# A nanobody meets an S4 domain protein

Look first at one arginine, set in a strand of our target, an RNA-binding S4 domain-containing protein from Alphaproteobacteria. Its side chain offers a partner a positive charge, hydrogen-bond donors and a surface to lean against.

Here is the target: MKAGQLRLDKWLWFARFARTRSLAARLVGDGHVRINGKRAEAPAKGVCVGDVVTVAAAHATMSVRILALGERRGPAPEARRLYADLSAPDAAGDSNPDASPDHSLESL

And here is our starting binder, a nanobody: EVQLVESGGGLVQPGGSLTLSCAASGFTISTYVMAWYRQAPGKKRELVAGIDIGGGTNYMDSVKGRFTISRDNAKNSVYLQMNSLRAEDTAVYYCAAFGVIGGRNYEYWGQGTLVTVSS

Here is the predicted structure of the unmutated complex.
Amino acid sequence: MKAGQLRLDKWLWFARFARTRSLAARLVGDGHVRINGKRAEAPAKGVCVGDVVTVAAAHATMSVRILALGERRGPAPEARRLYADLSAPDAAGDSNPDASPDHSLESL
Amino acid sequence: EVQLVESGGGLVQPGGSLTLSCAASGFTISTYVMAWYRQAPGKKRELVAGIDIGGGTNYMDSVKGRFTISRDNAKNSVYLQMNSLRAEDTAVYYCAAFGVIGGRNYEYWGQGTLVTVSS
């Protein structure tokens, strides 16, 4: 495993897209996961910060951007910090906690 | 007003070097993942290099050993040192910032800077 990379199946498990590492590996092996728009061919495929991972579940497709590789499978709030949910309608940066709320409302 | 402004692009001969800079304003990069992307004509935009809030770095395979991403939180800036440039590195390079703060996603993109490597 290269520096700055983590196995896709392990990352999916850390980020809580699968309950177990084995289920994460099966999700990848069954063709349900894409990295940057390309189908992931192996659970061991390395992922990096900045990559977009798309998971096609039975009920929804979810696209996320990797913000951290993580060190463990932690509780749900910790897992949620590993990625930005690109499928959510509020993913745009029109609001910034380091700036006043007026910047997010500058549309006239 | 949040902005990411890239600079340092230009025309360079193969084997040459360029340093790209990205200055952030309207927010503090210290709690953001910073990344460089590139898009060549007719191709999808691709991640070139990323740097996390702790300084951990990652690179696409084709630039590893040639490009170095760094961040300077005190100057609110991120850099891409590009060495041993090749024709295939020709692209518009974009700076990006990604963060999750208070449960909300924040994603900012610069306008891009053109790098042309001409044989």

We number each chain sequentially, without an antibody scheme. Every structure and effect here comes from computing and comparing modelled interfaces, and none is measured.

Our arginine is target R65. It forms a salt bridge with binder E107, hydrogen-bonds to binder Y37 and lies against binder F98. Nearby, binder V33, L47 and N58 cover the target stretch from C48 to G50.

We compare each candidate with the reference, the best design so far. Mutations carry forward only when their candidate becomes the reference.

## F27M

Binder F27, in CDR1, has no lasting contact with the target. With methionine there, predicted binding is essentially unchanged, and we keep the reference. The binder sits differently, but M27 also stays off the target, which probably explains the indifference.

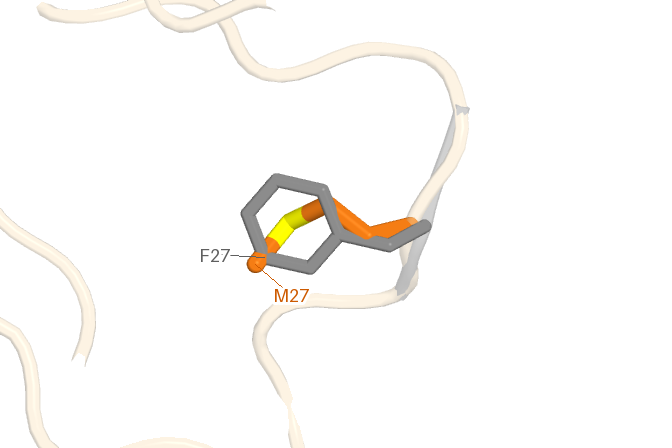
F27M, with the old binder overlaid on the new pose, the old side chain gray and the new orange; target residues, blue in close-ups, are too distant to appear. Only one of the repeated predictions is pictured each time, with dashes for its possible hydrogen bonds; a bond that most other predictions lack is treated as absent in the text.

## R104H and N105M

In CDR3, R104 has no regular partner, while N105 rests against target A84 and hydrogen-bonds to the backbone of target D85. Together, these mutations are predicted to diminish binding. The candidate cannot be placed reliably. Methionine's inability to make that hydrogen bond may contribute, though we cannot separate the two changes.

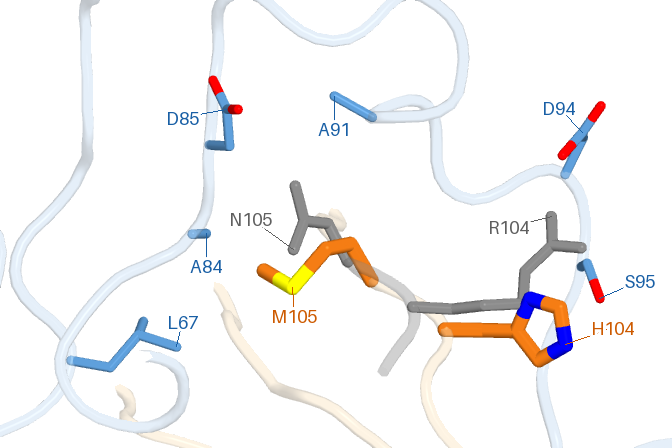
R104H and N105M, overlaid on the earlier pose near target A84, D85 and A91.

## G99A and R104T

Binder G99 grazes target L67, and R104 still lacks a partner. Predicted binding is stronger with alanine and threonine, so this becomes the reference. In an adjusted pose, A99 makes no persistent contact and T104 just brushes target A91 and A92. Such light contacts explain little; alanine might stiffen CDR3, but neither mutation is tested alone.

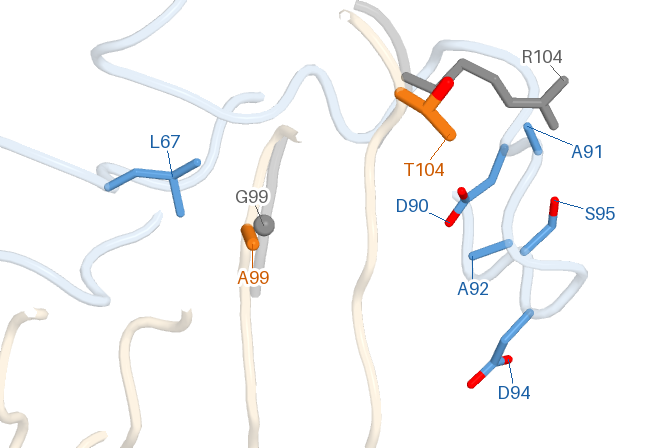
G99A and R104T, with target L67, A91 and A92.

## F98W

Binder F98, in CDR3, lies against target R65. Enlarging it to tryptophan is predicted to diminish binding sharply. No dependable pose emerges. Both rings can stack with arginine, so the likely trouble is fitting the larger one.

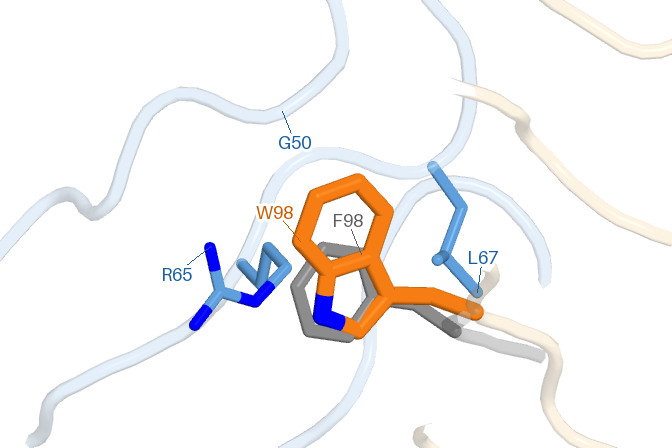
F98W, with target G50, R65 and L67.

## I53S and N105D

I53, in CDR2, has no consistent target contact; binder N105 bonds to the backbone of target D85. For this pair, predicted binding is much weaker, and the placement is uncertain. Aspartate cannot donate a hydrogen bond as asparagine does, and it brings negative charge toward an acidic residue. That is a plausible cause, although I53S could also unsettle its own loop.

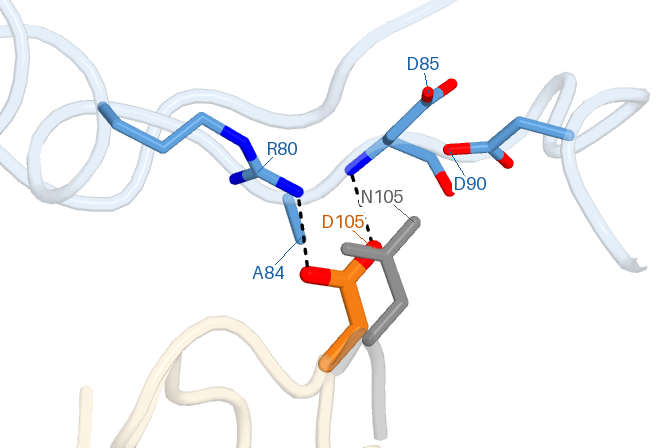
N105D, with target R80, A84, D85 and D90.

## N105Y and E107Y

Tyrosines now replace binder N105, bonded to the target's D85 backbone, and binder E107, paired with target R65. Predicted binding holds about level, and the reference stays.

The binder repositions. Y105 hydrogen-bonds to target R65 and D98 and meets target A84, L86 and A91, while both tyrosines make backbone hydrogen bonds with the target's C-terminal tail. Binder D61 gains a salt bridge to target K2, though binder K64 brings a like charge near it. The new contacts seem to roughly repay the lost ones.

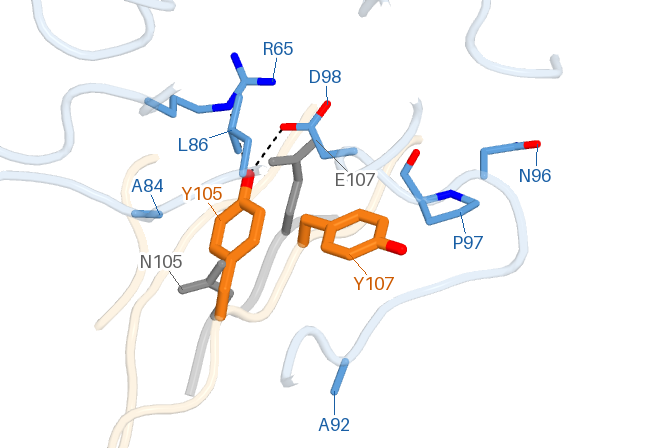
N105Y and E107Y, with target R65, A84, L86, A92 and D98.

## F98E

Here the binder ring beside target R65 becomes a glutamate. The mutation is predicted to diminish binding greatly, leaving no trustworthy pose. You might expect a salt bridge, but opposite charge apparently cannot replace the ring's broad nonpolar surface.

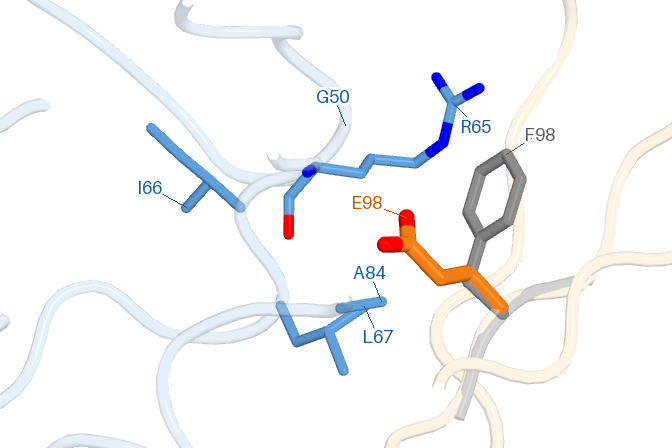
F98E, overlaid on the earlier pose near target R65, I66 and L67.

## N58W

N58, in CDR2, touches target C48 and hydrogen-bonds to the backbone of target V49. With tryptophan, predicted binding is far weaker. The arrangement is unresolved, but a bulky ring probably cannot reproduce a small amide's close approach to the backbone.

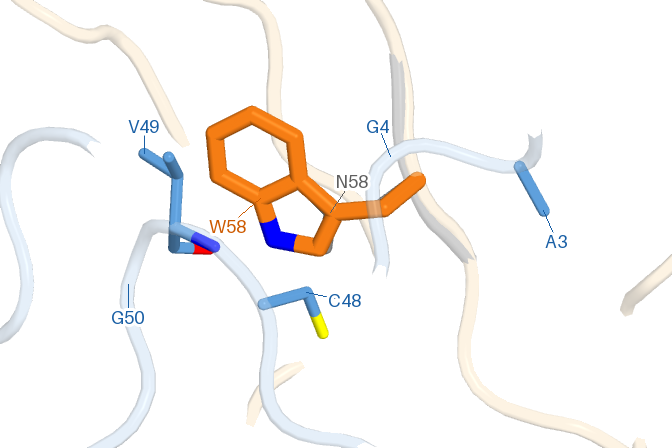
N58W, overlaid on the earlier pose near target G4, C48 and V49.

## F98L and N105G

This candidate trims binder F98, which meets target R65, and removes the binder side chain that bonds to target D85. Predicted binding is much weaker, with no reliable placement. Leucine lacks the flat face and glycine the side-chain amide; either loss could be responsible.

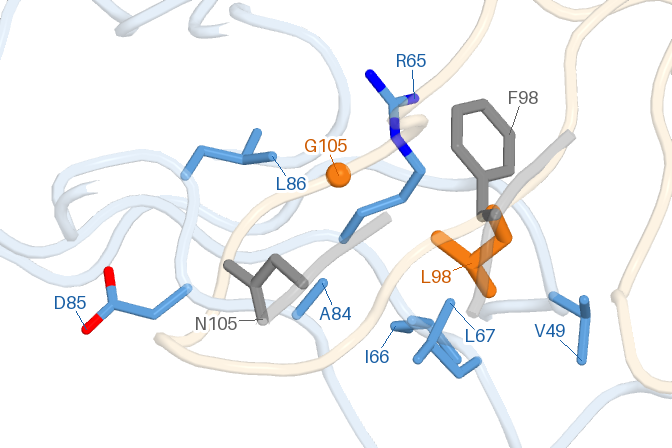
F98L and N105G, overlaid on the earlier pose near target R65, A84 and D85.

## G54K and T104R

G54, in CDR2, has no settled partner, and binder T104, here returning to arginine, only skims target A91 and A92. The pair is predicted to boost binding, giving us a new reference. The binder resettles, with K54 making no lasting contact and R104 grazing target D90. Added positive charge may suit the acidic tail, but the contacts offer no clear explanation.

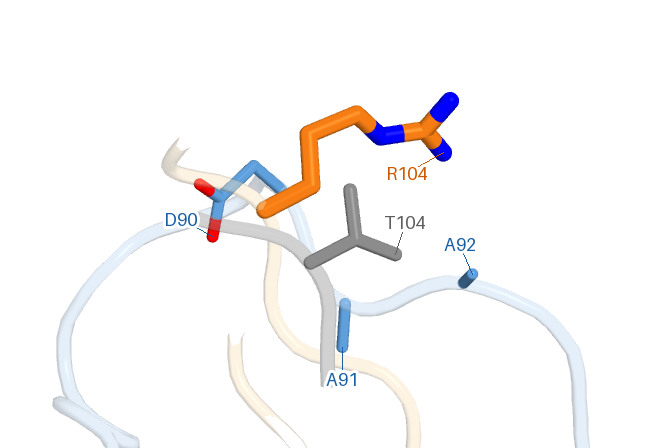
T104R, with target D90, A91 and A92.

## V100Y

V100, in CDR3, sits against target L67 and A84. With tyrosine, predicted binding is far stronger, and this candidate becomes the reference.

In the altered pose, Y100 lies against R80, on a target helix. Binder N105 gains a hydrogen bond to that same arginine and fits against target D85. Here we can credit a single mutation. The longer, aromatic side chain probably reaches a surface that valine cannot, helping position N105 as well.

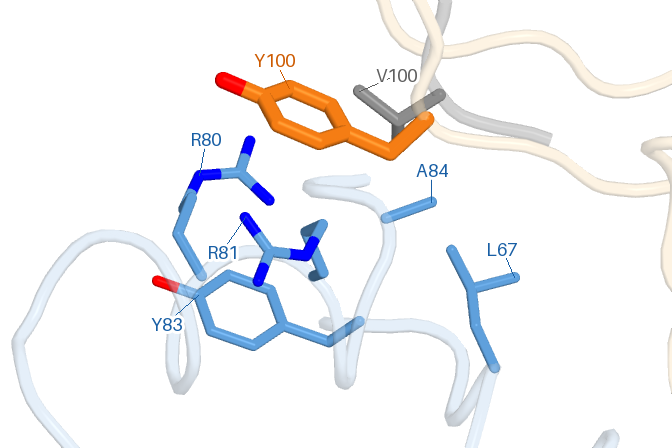
V100Y, with target L67, R80, R81, Y83 and A84.

## V33L

V33, in CDR1, nestles against target V49 and L67. Leucine adds one carbon, and predicted binding is much weaker. L33 touches the same partners, but the binder moves and its N58 loses the bond to the target's V49 backbone. The extra bulk seems to disturb a close fit.

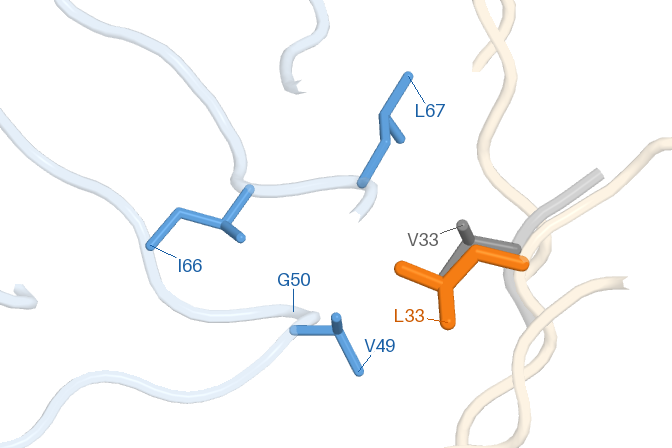
V33L, with target V49, G50, I66 and L67.

## Y100W and E107H

Binder Y100 leans on target R80, and binder E107 pairs with target R65. Changing both is predicted to diminish binding severely. W100 still reaches target R80 and adds A84, D85 and A88, while H107 bonds to target D90. However, the salt bridge disappears, and binder N105 loses its hydrogen bonds to target R80 and D85. New contacts along the tail apparently fail to compensate.

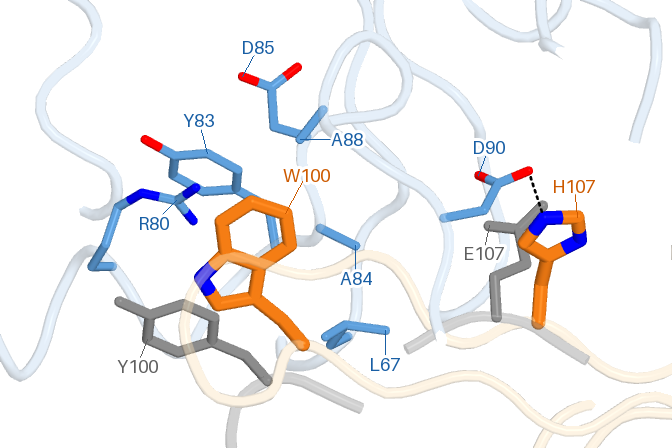
Y100W and E107H, with target R80, A84, D85, A88 and D90.

## Y100V and N105Y

Both of these binder residues engage target R80, and N105 also holds target A84 and D85. Predicted binding comes out far weaker. V100 touches target A84, while Y105 bonds to target R65 and meets A84, L86 and A91. The displaced binder also gains hydrogen bonds to target Q5. Neither new residue engages R80, which likely matters more.

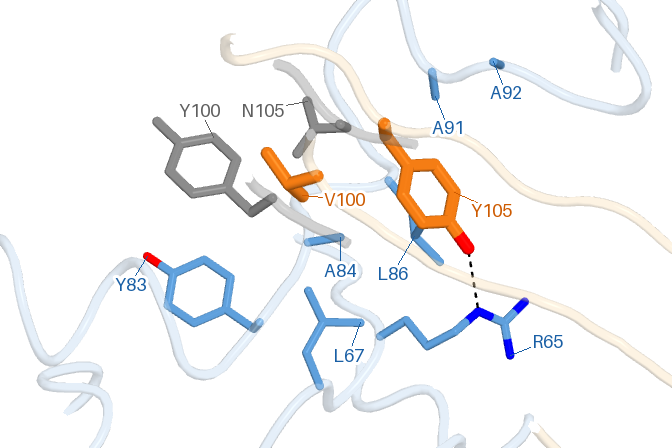
Y100V and N105Y, with target R65, A84, L86 and A91.

## F98E alongside Y100

Glutamate again replaces the binder ring against target R65, now with K54, R104 and Y100 in the binder. Predicted binding is much weaker, and no pose is credible. The added hold on target R80 does not appear to make F98 dispensable.

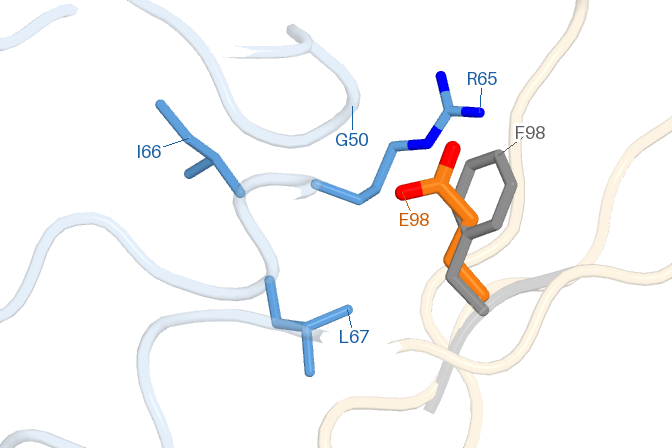
F98E, overlaid on the earlier pose near target G50, R65 and L67.

## A99G and Y100V

Binder A99 lightly touches target L67 and A84, next to Y100 on target R80. Restoring both starting residues is predicted to diminish binding greatly. G99 has no stable contact, V100 returns to target L67 and A84, and binder N105 loses its bond to R80. Losing tyrosine could suffice, so glycine's share is unclear.

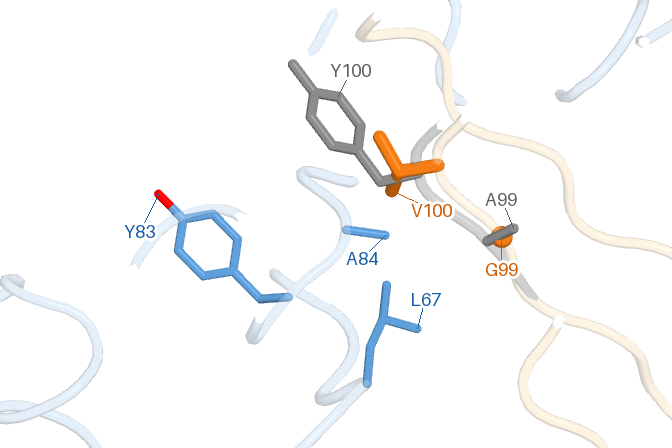
A99G and Y100V, with the old binder overlaid on the new pose near target L67, Y83 and A84.

## N58F and Y100V

Binder N58 meets target G4 and C48 and bonds to the V49 backbone; binder Y100 contacts target R80. With both replaced, predicted binding is far weaker. We have no dependable pose, but the mutations probably remove separate footholds, since phenylalanine's ring cannot supply that hydrogen bond and valine lacks tyrosine's reach.

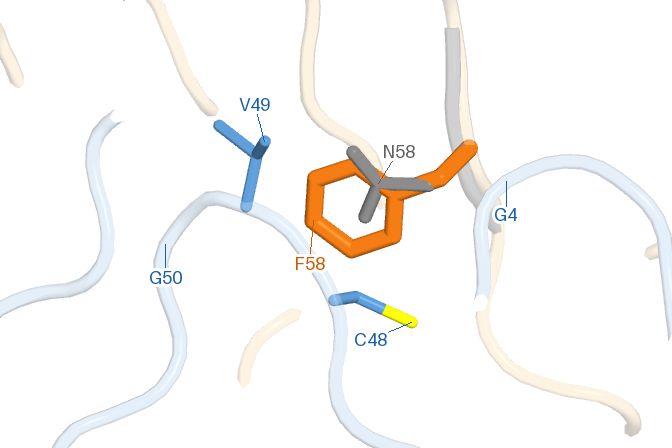
N58F, overlaid on the earlier pose near target G4, C48, V49 and G50.

## Y100V and R104E

This candidate shortens binder Y100, against target R80, and reverses the charge of binder R104, currently without a regular partner. It is predicted to diminish binding sharply. E104 finds no partner either, and V100 settles on target L67 and A84. Binder K54 gains a salt bridge to target E71, but binder N105 releases R80. The missing tyrosine may again account for much of the loss.

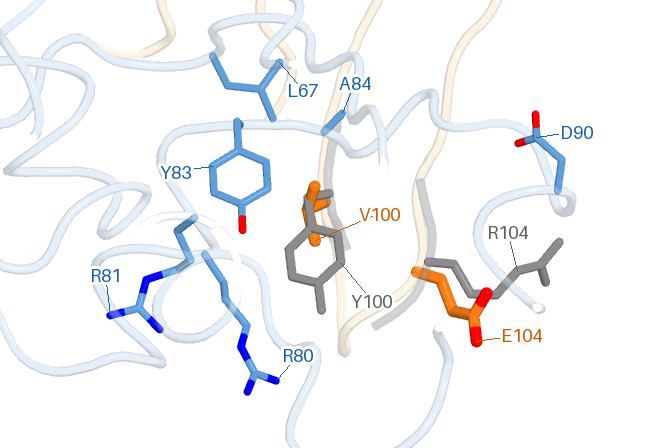
Y100V and R104E, with target L67, R80, A84 and D90.

## E107K and Y108S

Binder E107 forms the salt bridge to target R65, while its neighbor Y108 has no persistent contact. After both mutations, predicted binding is much weaker. K107 and S108 merely brush the target's tail, and as the binder moves, its N105 loses the bond to target R80. Charge reversal beside R65 is the likelier cause, though it is not isolated.

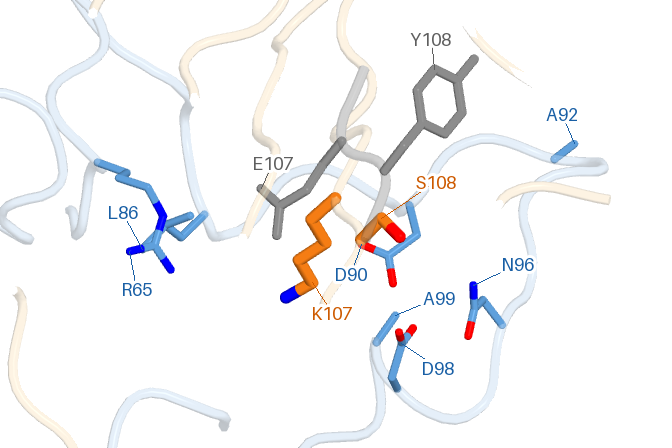
E107K and Y108S, with target R65, D90, N96 and D98.

## What this target wants

Our best design carries G54K, G99A and V100Y. Its interface is modelled with confidence, and predicted binding is far stronger than at the start.

Here is its sequence: EVQLVESGGGLVQPGGSLTLSCAASGFTISTYVMAWYRQAPGKKRELVAGIDIKGGTNYMDSVKGRFTISRDNAKNSVYLQMNSLRAEDTAVYYCAAFAYIGGRNYEYWGQGTLVTVSS

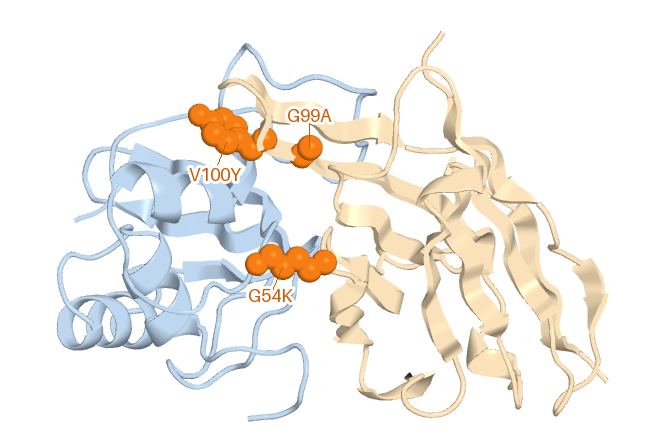
The whole final complex, with the target pale blue, the binder pale orange and side chains that differ from the start as orange spheres.

The predictions favor a binder that engages two target arginines, each with a ring and a polar partner. At target R65, that means binder F98 and E107, supported by Y37. At target R80, it means binder Y100 and N105, whose amide also holds the target's D85 backbone. Around target V49 and G50, they favor a compact hydrophobic V33 and a small, hydrogen-bonding N58, with framework L47 alongside.

They argue against extra bulk at binder positions 33, 58 and 98, glutamate at 98, and a return to valine at 100. Evidence at 105 and 107 comes only from paired mutations: tyrosines at both break even, while every other pair involving either position weakens predicted binding. Extra contacts with the target's tail bring no predicted gain when they cost these polar interactions.